Designing a minibinder for a Chromatiaceae nucleotidyl transferase domain

A surface that mixes acidic side chains with exposed leucine and valine poses a chemical problem: a binder must cover the nonpolar groups without leaving nearby charges stripped of water and unpaired. The target here, a polymerase nucleotidyl transferase domain-containing protein from Chromatiaceae, presents such a surface across a helix and neighbouring strands and loops.

Target sequence: MKTNNPHIPDTQASITEPKACPGADPVIVDCATQLKQALGERLRELWLYGSRACGNARPDSDDDLLVLLDRDVTELRERILDVQVDMLDRHDALVTTLLHTQDDWRQQQGDPLAINIAREAVRL

Starting binder, 65 residues: SREEARRLAREALRVHMEALRLGIPAEEVVRGLRVVREKARREGEPPREFIEGLLEHLRRKAEAQ

Predicted structure:
Amino acid sequence: MKTNNPHIPDTQASITEPKACPGADPVIVDCATQLKQALGERLRELWLYGSRACGNARPDSDDDLLVLLDRDVTELRERILDVQVDMLDRHDALVTTLLHTQDDWRQQQGDPLAINIAREAVRL
Amino acid sequence: SREEARRLAREALRVHMEALRLGIPAEEVVRGLRVVREKARREGEPPREFIEGLLEHLRRKAEAQ
Repeated sequence: MKTNNPHIPDTQASITEPKACPGADPVIVDCATQLKQALGERLRELWLYGSRACGNARPDSDDDLLVLLDRDVTELRERILDVQVDMLDRHDALVTTLLHTQDDWRQQQGDPLAINIAREAVRL
Repeated sequence: SREEARRLAREALRVHMEALRLGIPAEEVVRGLRVVREKARREGEPPREFIEGLLEHLRRKAEAQ
């Protein structure tokens, strides 16, 4: 209702609501948009994982992204790095990327990291 | 300068991306990044704390692998 200005910021529901959650964070949305534009159809899947995906993040936590490409070539890695630097510049956000082709990632589904990602990751 | 800090940050992120992808020991990655940080710090550039924070963060992530 209407606590006007005083002591409780009612609009922070977007901050405290897990539904508006990791994939809806404006920083993550910006990063995903930039990656999709830079990589085009070469980007097969993009996932957020780690503490941000499971809701355990602190404000200083990094954003861990799994980037699945059709091919892993230097040109695409350079484009990804450009986006990561832009996130530092625009948002003071440290974005890291775990980079694989879809084929390589499929072969790793038994690994503990892949199991954790499958359980908690958010598709971007 | 700010452009120099961006270039250093980009290099730090590149080294981290490659280390993570290849599973190589973090110690050597951090050592190389430390040299870059020392050069930036000695020159007194405004982004020095930014570069130092990034290098420290990468060192922690590399040690946690």

All structures and outcomes are computed, and none is confirmed by experiment. Each step edits the reference, the best design so far, and only an advantageous step is carried forward. Target residues are always identified as such; all others belong to the binder.

Step 1. Problem: What does Leu13Ala do in helix 1? Solution: It is predicted to be severely damaging. Leu13 rests against target Gln84 and Val85, and with alanine the binder has no reliable placement. The short side chain probably leaves this patch uncovered.

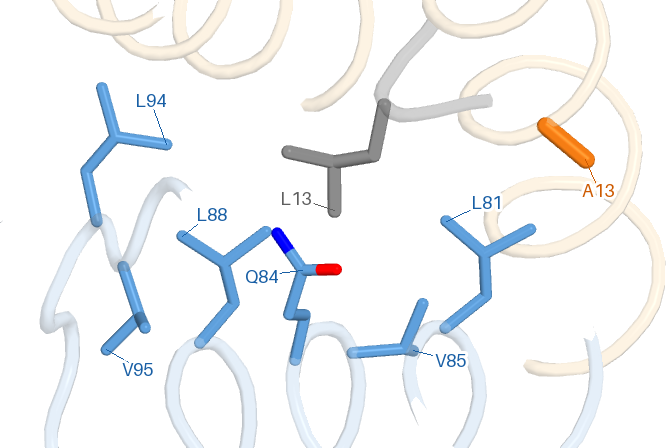
Leu13Ala overlaid on the reference pose near target Gln84 and Val85, with the old side chain gray, the new orange and target residues blue. Each close-up shows one of several predicted models, with close polar atoms joined by dashes; the description keeps to bonds found in a majority of the models.

Step 2. Problem: How do His16Gly and Met17Arg in helix 1 fare with Lys61Ala in helix 3? Solution: Predicted affinity is far lower, and the pose is uncertain. In the reference, His16 touches target Thr96, Met17 covers target Arg77, Ile80 and Leu81, and Lys61 has no regular partner. Arginine may be repelled by target Arg77 and glycine may loosen the helix, but their effects cannot be separated.

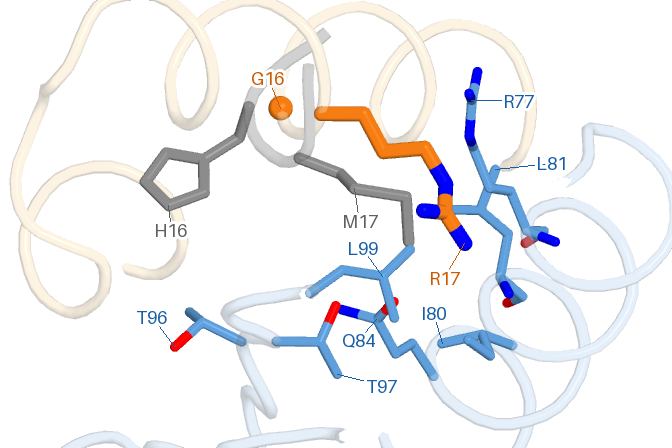
Met17Arg and His16Gly overlaid on the reference pose near target Arg77, Ile80, Leu81 and Thr96.

Step 3. Problem: What follows from Leu13Glu with Lys61Ile? Solution: The pair is predicted to be very damaging, leaving no dependable pose. Since Lys61 lacks stable target contacts, the likelier cause is losing leucine's nonpolar bulk, as in step 1.

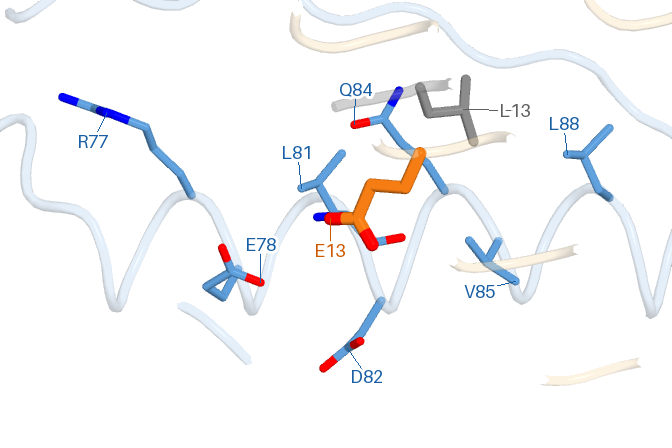
Leu13Glu overlaid on the reference pose near target Gln84 and Val85.

Step 4. Problem: How does Arg10Tyr fare in helix 1? Solution: Predicted affinity falls sharply. Arg10 forms salt bridges with target Glu78 and Asp82, hydrogen-bonds to the former's backbone and lies across target Leu81 and Val85. With tyrosine no clear pose emerges, plausibly because a neutral ring cannot replace those charge pairs.

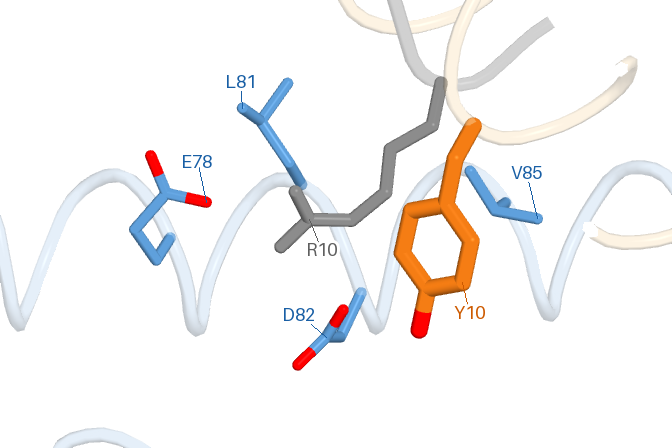
Arg10Tyr overlaid on the reference pose near target Glu78 and Asp82.

Step 5. Problem: What comes of Val30Gly in helix 2 with Glu63Ala in helix 3? Solution: Predicted affinity is higher, and both enter the reference. Neither old residue engages the target, nor does Ala63, while Gly30 grazes target Asp62 and Leu94. His16 and Arg37 gain hydrogen bonds to the backbone of target Thr97 and Asp92, respectively, and Met17 trades target Arg77 for Leu99. Neither edit can be credited alone.

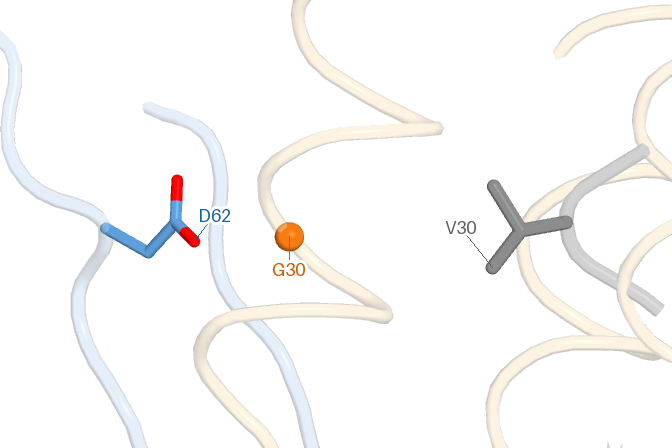
Val30Gly near target Asp62, with the old binder overlaid on the new pose.

Step 6. Problem: What do His16Gly, Gly30Phe and Arg37Glu do together? Solution: They are predicted to be severely damaging, with no trustworthy pose. In the reference, His16 hydrogen-bonds to target Gln84 and Thr97, and Arg37 in helix 2 meets target Asp92 and Leu94. Charge repulsion, crowding by phenylalanine and a more flexible helix are all possible causes.

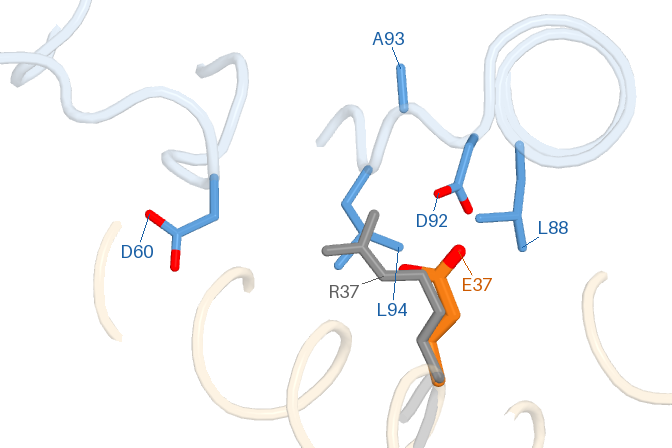
Arg37Glu near target Asp60, Asp92 and Leu94.

Step 7. Problem: How does Arg6Glu in helix 1 fare with Arg37Ala and Arg41His in helix 2? Solution: Predicted affinity is lower. Position 6 now faces its former salt-bridge partner, target Asp89, with a like charge. Positions 37 and 41 both release target Asp92, and packing against target Leu94 diminishes. Any of these losses could contribute.

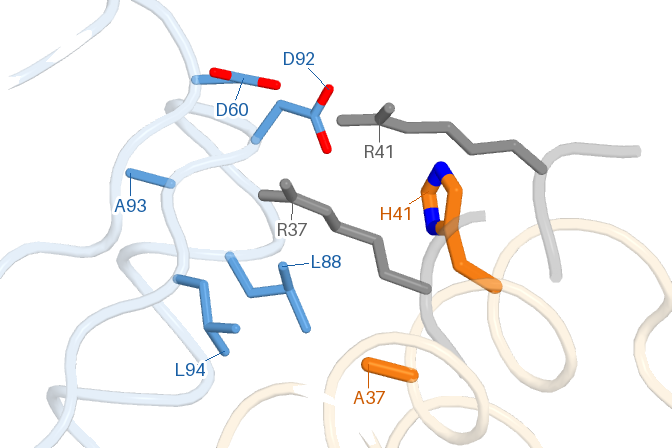
Arg37Ala and Arg41His near target Asp92 and Leu94.

Step 8. Problem: What results from Arg10Asn with Gly30His? Solution: Predicted affinity is much lower, and the binder cannot be placed reliably. Asparagine lacks the reach and charge for Arg10's salt bridges, a likely cause, though histidine could also crowd target Asp62.

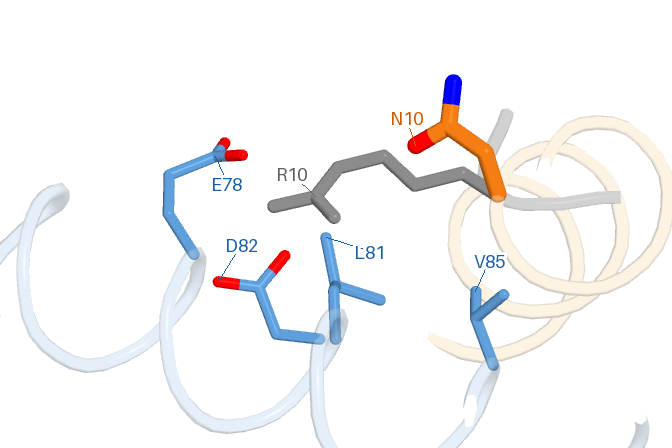
Arg10Asn overlaid on the reference pose near target Glu78 and Asp82.

Step 9. Problem: What happens when His16Thr accompanies the helix 3 edit Gly53Arg? Solution: The pair is predicted to be advantageous and joins the reference. Thr16 gives up histidine's contacts, position 53 shows no consistent partner before or after, and Met17 regains target Arg77. These contacts do not readily explain the gain.

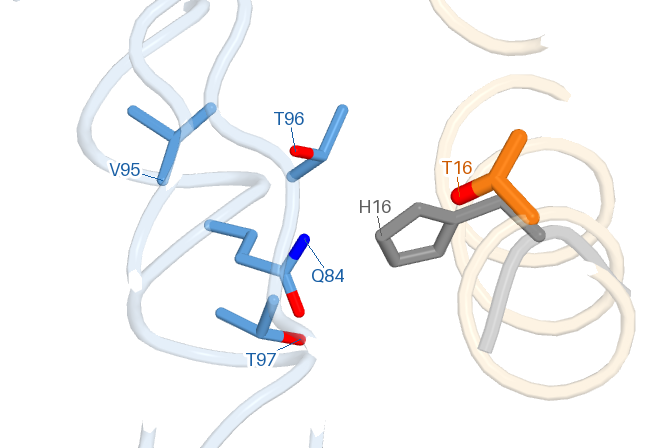
His16Thr near target Gln84, Thr96 and Thr97.

Step 10. Problem: What does Val35Glu do in helix 2? Solution: It is predicted to be tolerated, with about the same affinity, so the reference stays. Neither side chain holds the target, which probably explains the indifference.

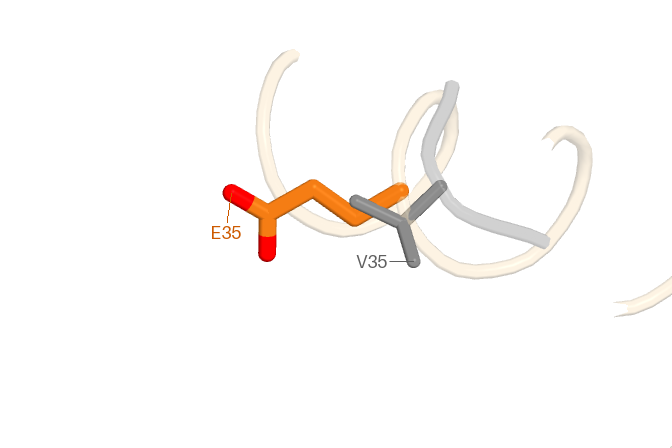
Val35Glu, with no target residue close enough to draw.

Step 11. Problem: How does the reversal Gly30Val fare? Solution: Predicted affinity is higher, and valine returns to the reference. Glycine's faint contact with target Asp62 disappears and valine adds none, leaving the gain unexplained. This cautions against crediting glycine for step 5.

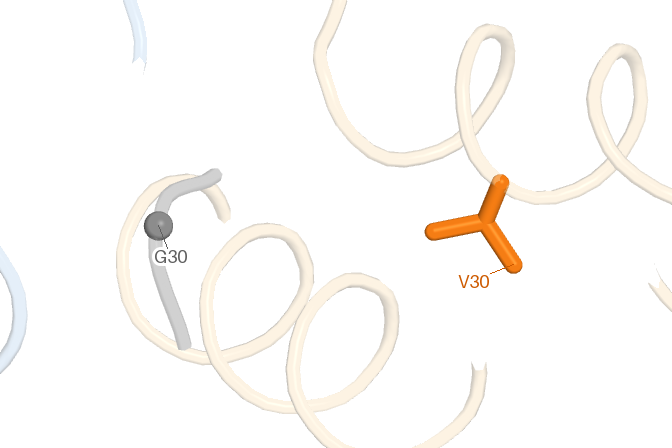
Gly30Val, with the old binder overlaid on the new pose and no target residue nearby.

Step 12. Problem: What does Arg21Gln do in helix 1? Solution: Predicted affinity is essentially unchanged, and the reference keeps arginine. Arg21 pairs with target Asp72 but sits near the positive target Arg77. Glutamine hydrogen-bonds to both and to the backbone of target Leu99, apparently offsetting the lost salt bridge.

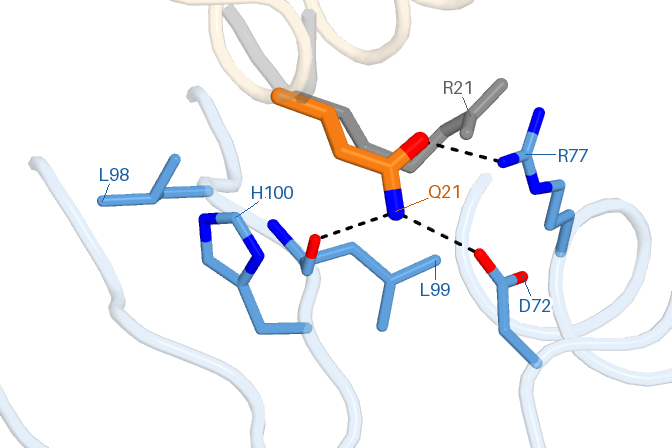
Arg21Gln near target Asp72, Arg77 and Leu99.

Step 13. Problem: What if Arg21Gln comes with Arg42Glu in helix 2 and Phe50Glu in helix 3? Solution: The set is predicted to be very damaging. Gln21 meets target Leu99 and position 42 stays unengaged, but Phe50's packing against target Leu88 and Leu94 vanishes. The pose shifts, and Arg53 loses the salt bridges it makes in this reference with target Asp62 and Asp92. Given step 12, Phe50Glu is the leading suspect.

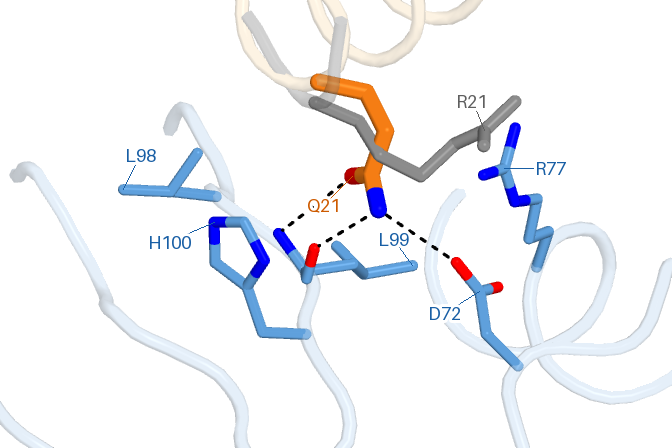
Arg21Gln beside target Asp72, Arg77 and Leu99.

Step 14. Problem: How does Phe50Glu fare with the helix 1 edit Arg7Glu? Solution: Predicted affinity is lower. Position 7 has no lasting target contact either way, while the pose again shifts and the Phe50 and Arg53 contacts disappear. The repetition suggests that glutamate suits this leucine patch poorly, although Phe50Glu is not isolated.

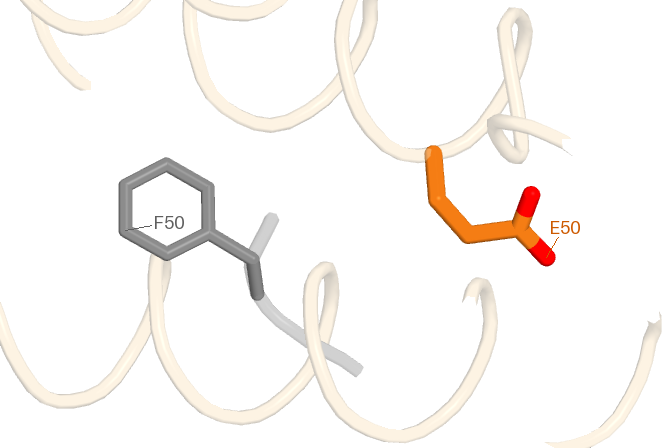
Phe50Glu, with the old binder overlaid on the new pose and no target residue nearby.

Step 15. Problem: What is the effect of Arg10His? Solution: Predicted affinity is far lower. Histidine still touches target Leu81 and Val85 and hydrogen-bonds to target Glu78, but arginine's salt bridges are gone, as is Arg53's with target Asp62. Packing and a hydrogen bond seem insufficient without a long, positive side chain.

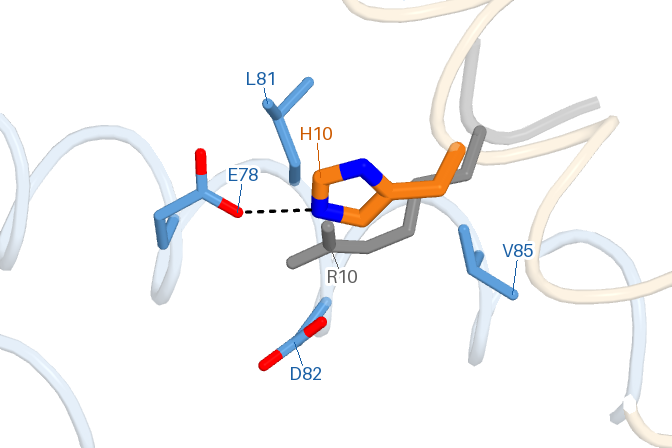
Arg10His near target Glu78, Leu81, Asp82 and Val85.

Step 16. Problem: How does Arg6Leu fare? Solution: It is predicted to be severely damaging. Leucine keeps contact with target Val85 but forfeits salt bridges to target Asp86 and Asp89, and Met17 leaves target Leu99. Arg2 picks up target Asp89, apparently without compensating for the missing charge.

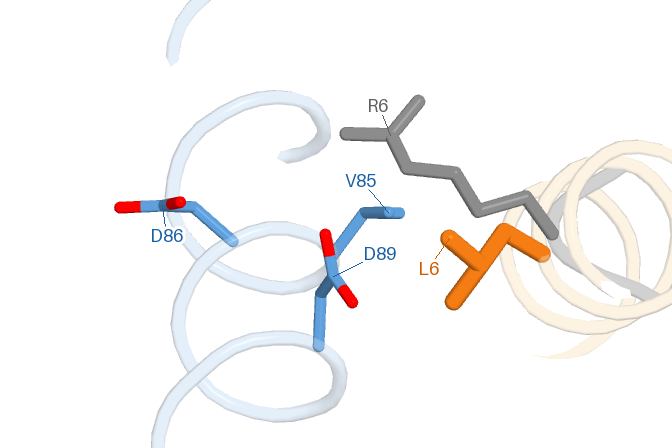
Arg6Leu near target Val85, Asp86 and Asp89.

Step 17. Problem: What do Val30Gly and Val35Glu do with the helix 3 edit Leu58Tyr? Solution: The set is predicted to be advantageous and becomes the reference. Gly30 brushes target Asp62, while positions 35 and 58 remain unengaged. In a shifted pose, Leu13, Leu20 and Leu33 gain packing with target Val85, Leu98 and Leu94, respectively, while Phe50 loses its packing and Arg53 its bridge to target Asp62. Only Leu58Tyr distinguishes this design from the step 10 variant, suggesting that tyrosine helps indirectly.

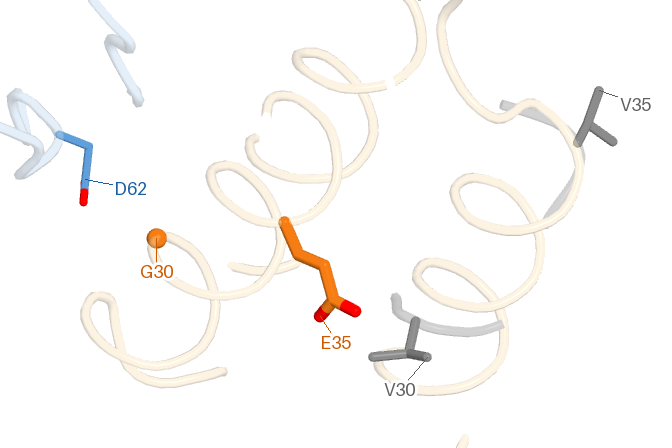
Val30Gly and Val35Glu with target Asp62, the old binder overlaid on the new pose.

The best design is that of step 17, with far higher predicted affinity than the start and a confidently modelled interface. It carries His16Thr, Val30Gly, Val35Glu, Gly53Arg, Leu58Tyr and Glu63Ala.

Final sequence: SREEARRLAREALRVTMEALRLGIPAEEVGRGLREVREKARREGEPPREFIERLLEHYRRKAAAQ

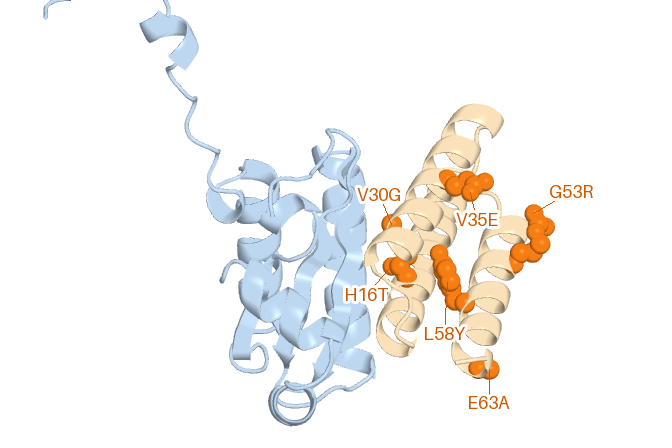
The final complex, with the target pale blue, the binder pale orange and side chains that differ from the start as orange spheres.

Against this target, the predictions favor long, positive side chains around a nonpolar core. The clearest cases are Arg10, facing target Glu78 and Asp82, and Arg6, facing target Asp86 and Asp89. Arg14 adds a bridge to target Glu78, Arg34 to target Asp62, and Arg37 and Arg41 to target Asp92, though none is tested alone. Position 21 accepts arginine or glutamine.

For the core, the predictions favor leucine at position 13, with Met17, Leu20 and Leu33 covering nearby target leucines. They disfavor a small or acidic residue at 13, removing the charge at 6 or 10 and, less certainly, glutamate at 37 or 50. The gains come from positions outside the main final contacts, so the favored approach is to preserve the arginines and core while varying their surroundings.